The binder covers a mostly nonpolar patch of helix, edged by loops and basic side chains, on a STAS/SEC14 domain-containing protein from Polyangium.

Target: MIVPPENGKPPPDGGIVTPDTHTAGEHRIEREETDLFVYRFTRGTATGAHVGELSKLEKPLWDECAPIYNLVVLGEDLSIAPGAITETAKLFRASPPRTAAYVVRRFFHRTSMEFLTRMIRAFGVNMYGKVFDNEASARAWLAERRRGRNRKSVM

Starting minibinder, 66 residues: DERIEIALDGYRILMEHGDTMSHEEIAEIIRRRYPRFFGPDKEPLLRRLGRARSYAEFLDILLEAV

Computed backbone of the complex, before any changes:
């Protein structure tokens, strides 16, 4: 990982590895690819403070990764505080274009995530959201959208 | 954008108070907080909010109102 610089230049700052994982309470964000951030909210309560804290992993990288892709997985025993939704919406208003897939298995989780996706679509934020009942389908959808983006950028 | 803030505030009020307040009471709180947005032309939408039979229906109407 650490390599002396060529031609006597100081080592690039890239010799310092940025963390790819961050936690807040029982919850976690992981950077799986340059432009893919995976949020896992497992149990207990997901709050606005948790969303804000986890987002610290991605915010410094926003200039580097546009558009941003999210996978958001909600555990079956999770409670969602309303502040988690409002802080997520505020995050999306400030972020680069984003595509987010939400994996939910509980009816109450679905209500909150559907509200979030509908609100964002209604107000024209450069963001696409969709709710899934399993991770494999969510990941397939994200992969298809990434391929569609790359294809449109090729002449 | 005030419409986004109204929608988010309405969501928060519903989710925090929906088990102790009627949808009519919640709609009235929203009206009082945003009186310039909810003028007389919004009365039919506010009545629909109060009559919503589920959280999902309330939120759909809320997004239509803004």
């Amino acid at each position: 990982m650490i390599v002396p610089p060529e031609n006597g230049k100081p080592p690039p700052d890239g010799g310092i590895v940025t963390p790819d994982t961050h936690t807040a309470g029982e919850h976690r964000i992981e950077r799986e690819e340059t432009d893919l951030f995976v949020y896992r909210f497992t149990r207990g309560t997901a709050t606005g403070a948790h969303v804000g804290e986890l987002s610290k992993l991605e915010k410094p990288l926003w200039d580097e990764c546009a558009p941003i892709y999210n996978l958001v997985v909600l555990g079956e025993d999770l409670s969602i505080a309303p502040g988690a939704i409002t802080e997520t919406a505020k995050l999306f208003r400030a972020s680069p274009p984003r595509t987010a897939a939400y994996v939910v298995r509980r009816f109450f989780h679905r209500t909150s995530m559907e509200f979030l996706t509908r609100m964002i679509r209604a107000f024209g934020v450069n963001m696409y959201g969709k709710v899934f009942d399993n991770e494999a389908s969510a990941r397939a959808w994200l992969a298809e959208r990434r391929r569609g983006r790359n294809r449109k950028s090729v002449m | 954008d005030e419409r986004i803030e109204i929608a988010l505030d309405g969501y928060r009020i519903l989710m925090e108070h929906g088990d102790t307040m009627s949808h009519e009471e919640i709609a009235e709180i929203i009206r009082r907080r945003y009186p310039r947005f909810f003028g007389p032309d919004k009365e039919p939408l506010l009545r629909r909010l109060g009559r919503a039979r589920s959280y999902a229906e309330f939120l759909d109407i809320l997004l239509e109102a803004v």

Every structure and binding change here comes from computational prediction, not from measurement. Each trial alters the incumbent, the best design so far. Mutations and numbered helices always belong to the binder.

## Trial 1: positions 11, 15, 59

Is complex formation favoured or disfavoured by Y11->V, M15->V and L59->Y?

Prediction: Strongly disfavoured.

In the incumbent, helix 1's Y11 lies against target P82, I85, S112 and F115 and hydrogen-bonds to S112. Binder M15 touches target P82, and helix 4's L59 meets target F115. The variant cannot be placed reliably. Valine lacks tyrosine's reach and hydroxyl, a plausible cost, though any of the mutations could be responsible.

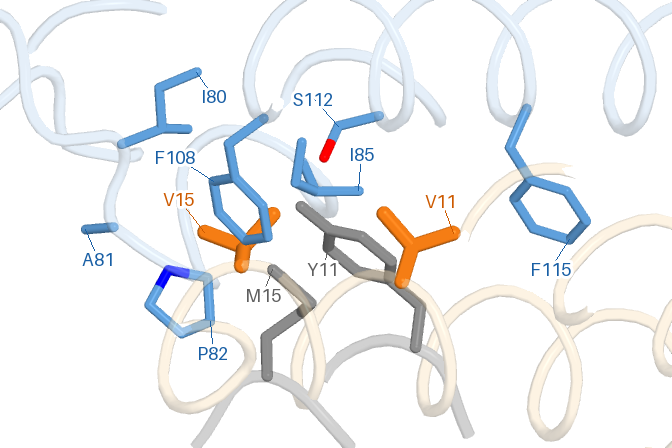
Y11->V and M15->V near target P82, I85, S112 and F115, with old side chains gray, new ones orange and target residues blue. Dashes in these pictures mark polar contacts in a single prediction; the text counts only contacts that most of the models share.

## Trial 2: positions 4, 5, 55

Is it correct that the variant with I4->T, E5->D and Y55->W outperforms the incumbent?

Prediction: No, it underperforms badly.

Binder I4 rests on target R93 and F123, binder E5 forms a salt bridge with that arginine, and binder Y55 grazes target T111. No dependable bound structure emerges. Threonine offers less nonpolar surface and aspartate less reach, which may weaken this end of helix 1.

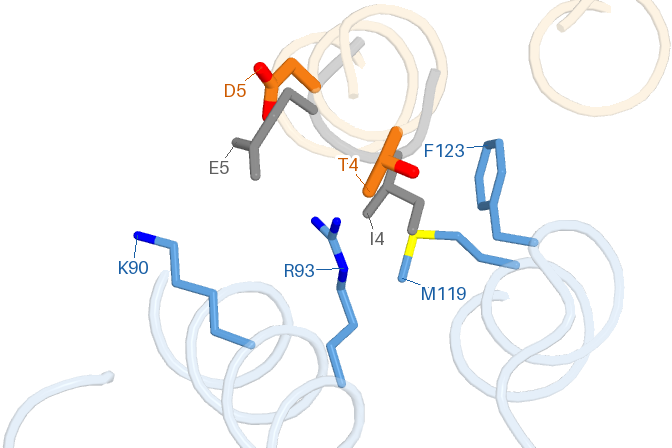
I4->T and E5->D near target K90, R93, M119 and F123.

## Trial 3: position 7

Is A7->Y harmful or helpful to the complex?

Prediction: Very harmful.

Binder A7 sits on helix 1 against target M119. With tyrosine, the binding mode becomes uncertain, suggesting that a large ring does not fit here.

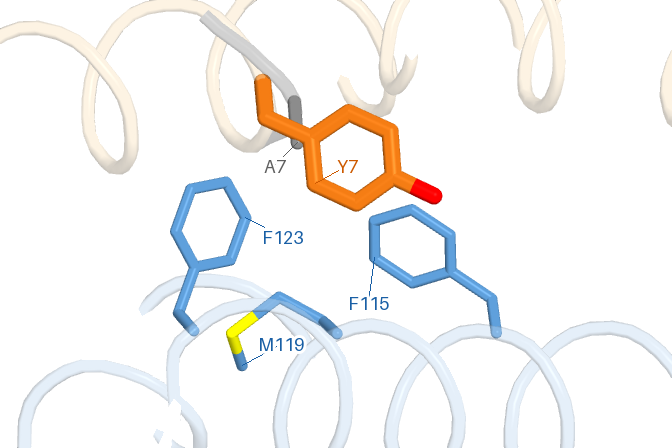
A7->Y beside target F115, M119 and F123.

## Trial 4: position 59

If the L59->K variant were built, would it beat the incumbent at binding?

Prediction: Probably not; it would fall far short.

Binder L59 gives target F115 a nonpolar partner. Lysine yields no trustworthy arrangement, perhaps because it replaces snug, branched packing with a flexible chain whose charge needs water.

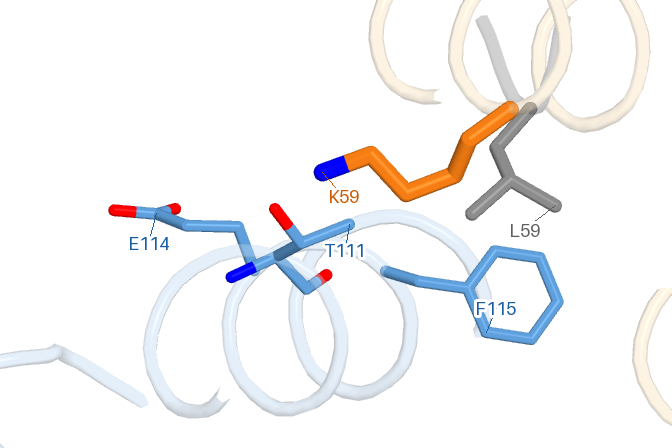
L59->K laid onto the incumbent's pose, near target T111, E114 and F115.

## Trial 5: positions 8, 15, 56

Where does the variant with L8->A, M15->Y and A56->F land relative to the incumbent?

Prediction: Far below it.

Binder L8 spans target T86, A89 and M119, while binder M15 meets target P82 and binder A56 brushes target T111. The variant finds no convincing fit. Alanine may leave a hollow, or the new rings may crowd the interface.

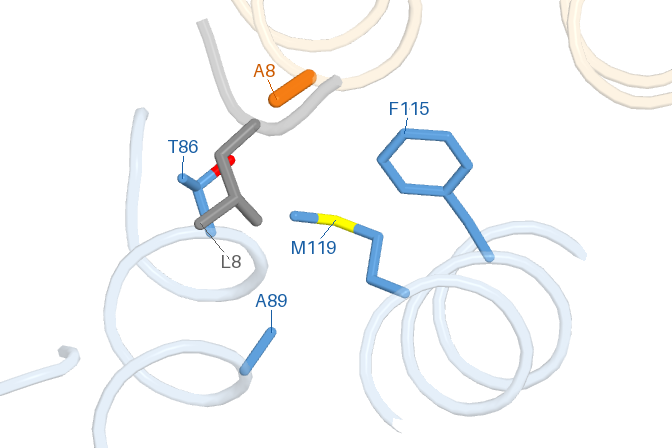
L8->A among target T86, A89, F115 and M119.

## Trial 6: positions 7, 15, 16

Suppose A7->V, M15->Q and E16->H are introduced. What happens to binding?

Prediction: It decreases sharply.

In the incumbent, binder A7 contacts target M119, binder M15 lies on target P82, and binder E16 just reaches that proline. The variant's placement is unresolved. Polar glutamine may suit the proline less than methionine does, but the effects cannot be separated.

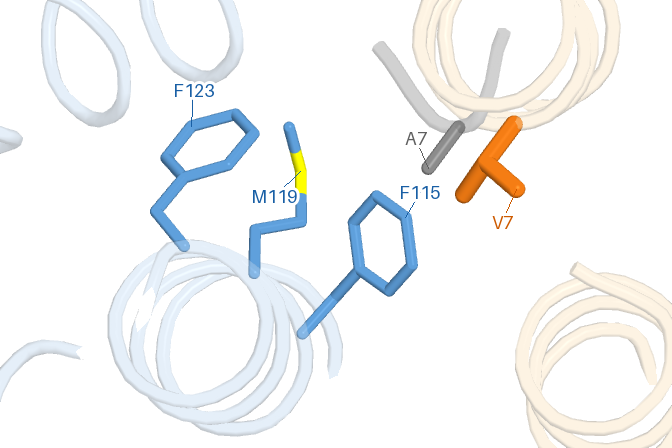
A7->V beside target F115, M119 and F123.

## Trial 7: position 65

Is complex formation favoured or disfavoured by A65->I?

Prediction: Favoured.

Neither alanine nor isoleucine at this helix 4 position keeps steady contact with the target, so the contacts do not explain the gain. The incumbent now carries I65.

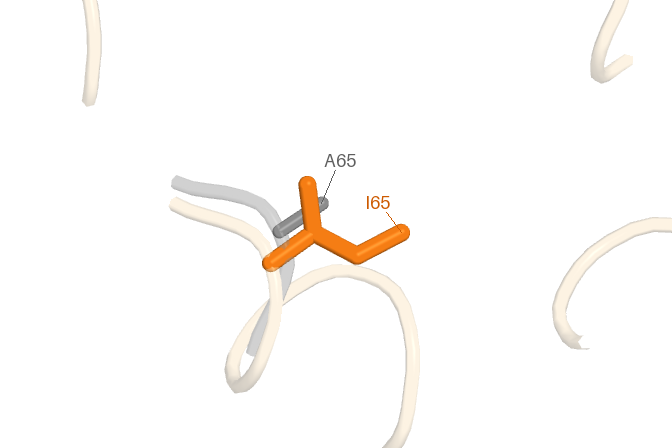
A65->I, with no target residue close enough to draw.

## Trial 8: positions 4, 7, 63

Is it correct that the variant with I4->E, A7->V and L63->I outperforms the incumbent?

Prediction: Yes, it does.

Binder E4 keeps isoleucine's contacts with target R93 and F123, reaches target M119 and adds a salt bridge to R93. Binder V7 extends alanine's packing from target M119 to F115 and F123. Binder I63, like leucine, meets target F115, R118 and M119.

Charge pairing and fuller packing may both contribute. A7->V also appears in trial 6, so its worth cannot be read from either group alone. All three mutations carry forward.

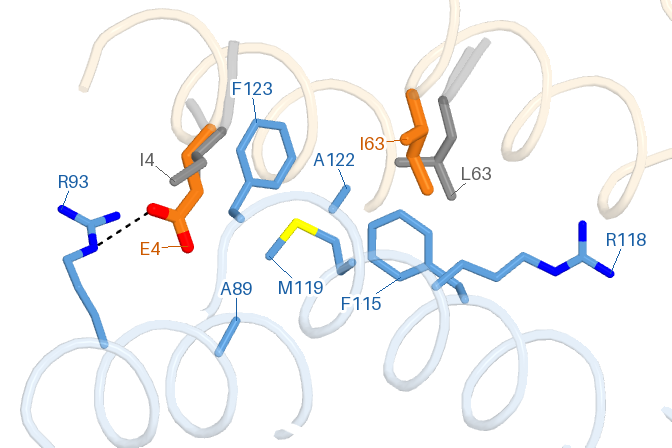
L63->I and I4->E near target R93, F115, R118, M119 and F123.

## Trial 9: positions 4, 5, 55

Are E4->I, E5->F and Y55->F harmful or helpful together?

Prediction: Very harmful.

Binder I4 retains the packing but loses the salt bridge to target R93. Binder E5 has no steady partner in this incumbent, and F5 only skims target K90. Binder residue 55 shifts from grazing target T111 to lying on F108. Removing both acids beside a basic edge plausibly outweighs that added contact.

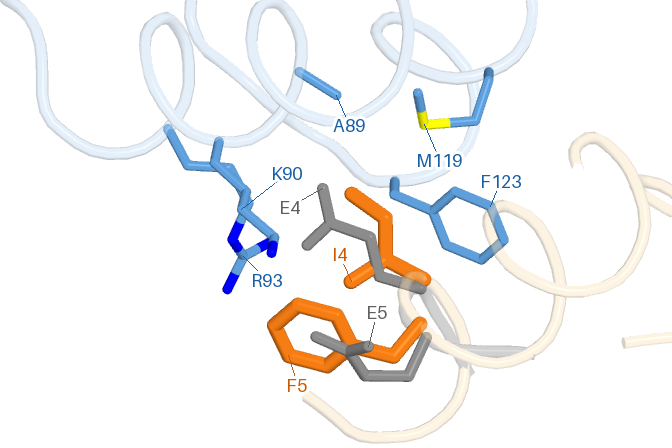
E4->I and E5->F near target K90, R93, M119 and F123.

## Trial 10: positions 12, 29, 63

If a variant with R12->E, I29->E and I63->L were built, would it beat the incumbent at binding?

Prediction: Most likely, yes.

Binder R12 leans on target P82, whereas E12 lies against target G83 and T86, hydrogen-bonding to the G83 backbone and to T86. Binder residue 29, on helix 2, has no steady target contact either way. The restored L63 keeps target F115 and R118 but slips off M119.

Elsewhere, binder V66 gains target A122, binder R3 and V7 leave target F123, and binder L8 leaves target A89. The new hydrogen bonds are a likely, though not isolated, source of the gain. This variant becomes the incumbent.

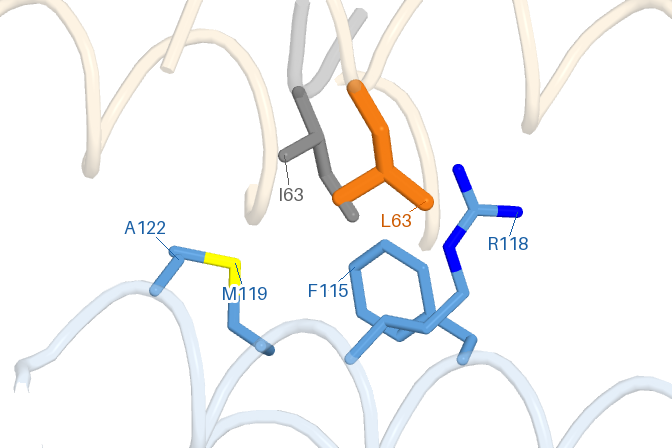
I63->L beside target F115, R118, M119 and A122.

## Trial 11: position 16

Where does the E16->Y variant land relative to the incumbent?

Prediction: Above it.

Binder E16 contacts only target P82. Tyrosine lies against target A81, P82 and F108 and hydrogen-bonds to the backbone of I80 and A81. Its ring appears to cover nonpolar surface while its hydroxyl anchors the loop. Meanwhile, binder Y55 moves from target F108 to F107, and binder E12 loses packing against target T86 but keeps its hydrogen bond. Y16 joins the incumbent.

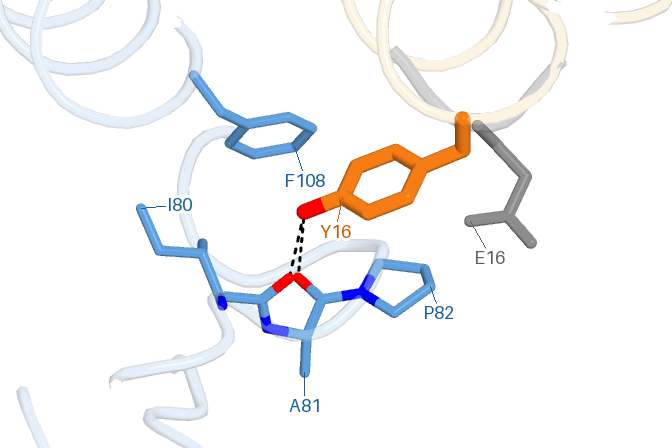
E16->Y beside target I80, A81, P82 and F108.

## Trial 12: positions 11, 59, 63

Suppose Y11->E, L59->Y and L63->K are introduced. What happens to binding?

Prediction: It drops steeply.

The original binder residues all touch target F115, and Y11 also hydrogen-bonds to target S112. The variant has no credible docked position. Burying charges around that phenylalanine is probably costly, and the larger residue 59 may add strain.

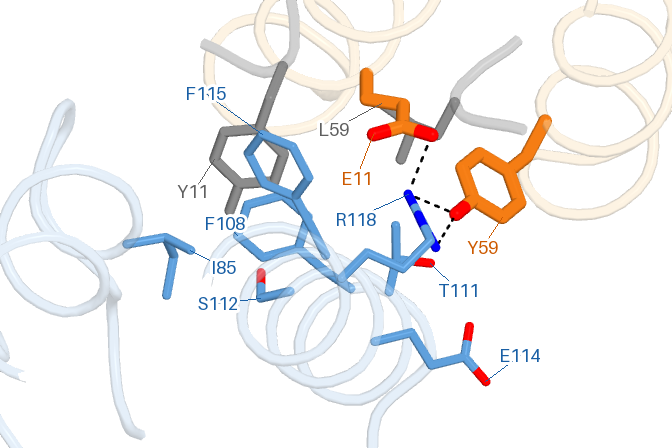
Y11->E and L59->Y near target I85, S112, F115 and R118.

## Trial 13: positions 11, 12, 16

Is complex formation favoured or disfavoured by Y11->I, E12->Q and Y16->W?

Prediction: Heavily disfavoured.

Binder Y11 hydrogen-bonds to target S112, binder E12 to target G83 and T86, and binder Y16 to target I80 and A81. The variant's orientation is unclear. Both tyrosine hydroxyls and a negative charge disappear, which may undo this polar network.

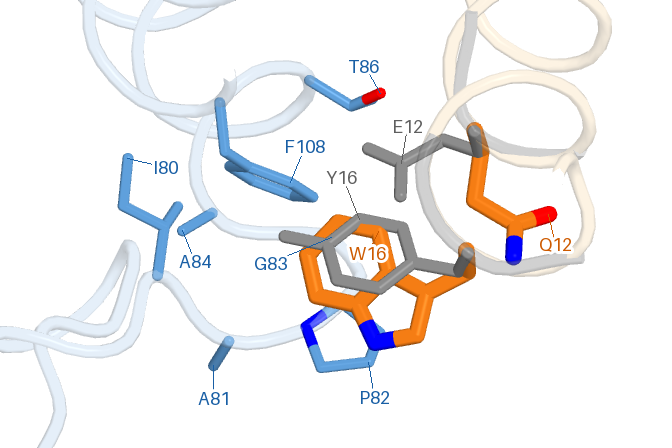
Y16->W and E12->Q laid onto the incumbent's pose, near target I80, A81, G83, T86 and F108.

## Trial 14: positions 7, 8, 59

Is it correct that the variant with V7->F, L8->E and L59->W outperforms the incumbent?

Prediction: No, it trails by a wide margin.

Binder F7 only brushes target F115 and M119, where valine nestles. Binder E8 gives up leucine's contact with both, keeps target T86 and forms a salt bridge with target K90, which binder E5 loses. Binder W59 keeps target F115, adds R118 and hydrogen-bonds to T111. Binder L63 leaves target F115, and binder E12 loses its bond to target T86. The new polar contacts apparently cannot repay the disrupted nonpolar core.

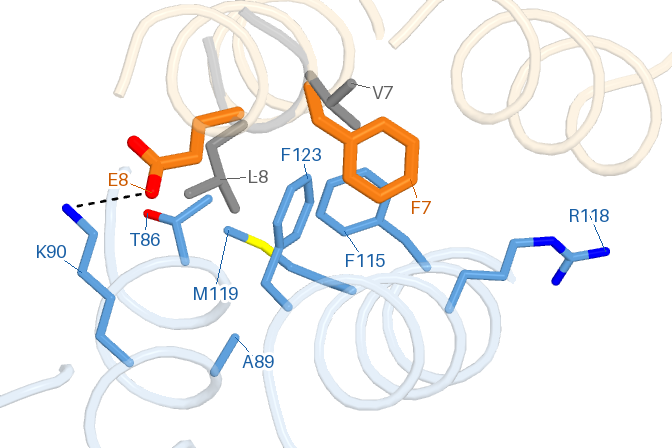
L8->E and V7->F near target T86, K90, F115 and M119.

## Trial 15: position 5

Is E5->G harmful or helpful to the complex?

Prediction: Severely harmful.

In this incumbent, binder E5 forms a salt bridge with target K90, while glycine makes no steady contact. Binder E12 gains target P82 and binder V66 gains target F123, without compensating. The lost charge pair probably matters, and glycine may also loosen helix 1.

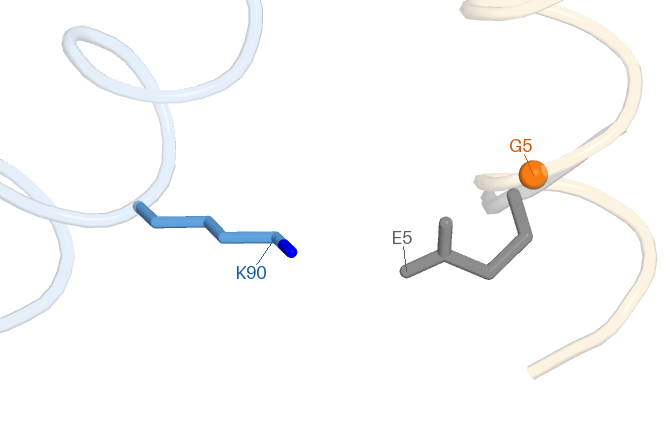
E5->G beside target K90.

## Trial 16: positions 55, 59, 63

If a variant with Y55->K, L59->W and L63->F were built, would it beat the incumbent at binding?

Prediction: Probably not; it would lag far behind.

Binder residue 55 trades target F107 for T111. Beyond the leucines' contacts, binder W59 adds target T111 and R118, and binder F63 adds target A122. Helix 1 regains packing on target A89 and F123, but binder E5 loses its salt bridge to target K90 and binder V66 leaves target A122. Bulk on helix 4 may shift the whole binder, so broader contact need not mean a better fit.

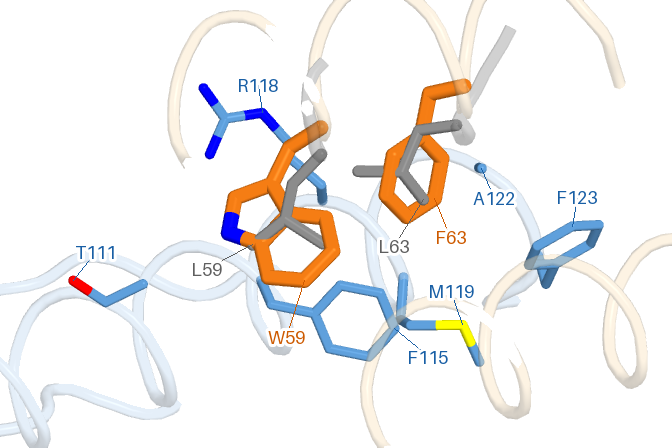
L63->F and L59->W near target T111, F115, R118, M119 and A122.

## Trial 17: position 12

Where does the E12->Y variant land relative to the incumbent?

Prediction: Well below it.

Tyrosine rests on target P82, giving up glutamate's hydrogen bonds to target G83 and T86. Although binder V66 gains target F123, binder E5 loses its salt bridge to target K90, binder L8 leaves target F115, and binder Y16 loses its bond to target A81. Glutamate thus seems to help seat all of helix 1.

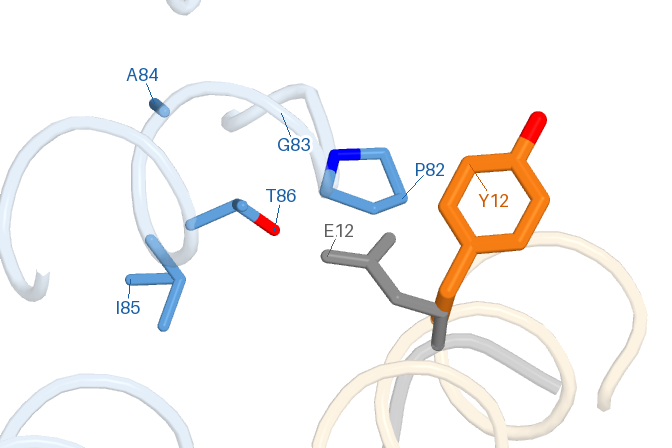
E12->Y beside target P82, G83 and T86.

## What this target wants

The best design comes from trial 11 and carries I4->E, A7->V, R12->E, E16->Y, I29->E and A65->I. It is predicted to bind far better than the start, with a confidently modelled interface.

Final sequence: DEREEIVLDGYEILMYHGDTMSHEEIAEEIRRRYPRFFGPDKEPLLRRLGRARSYAEFLDILLEIV

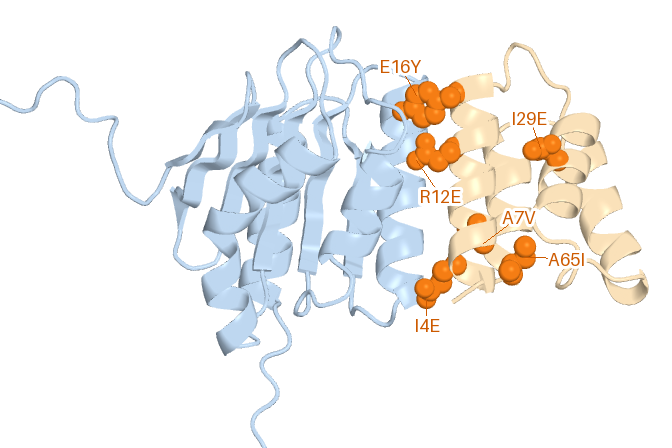
The final complex, with the target pale blue, the binder pale orange and side chains that differ from the start as orange spheres.

The predictions favour a nonpolar core around target F115 and M119, built from a compact valine at binder position 7 and leucines at 8, 59 and 63, with isoleucine also tolerated at 63. Binder Y11 adds a ring and a hydrogen bond to target S112. It is never changed alone, but every variant replacing it fares far worse.

At the basic rim, the favoured design pairs binder E4, E5 and D60 with target R93, K90 and R118, respectively, although D60 goes untested. At the loop, it uses glutamate at binder position 12 for target G83 and T86, and tyrosine at 16 for the backbone of target I80 and A81. Single mutations support E5, E12 and Y16 most directly.

The predictions argue against large rings at binder positions 7 and 12, charges in the core, glycine at 5 and, less certainly, bulky aromatics at 59 and 63.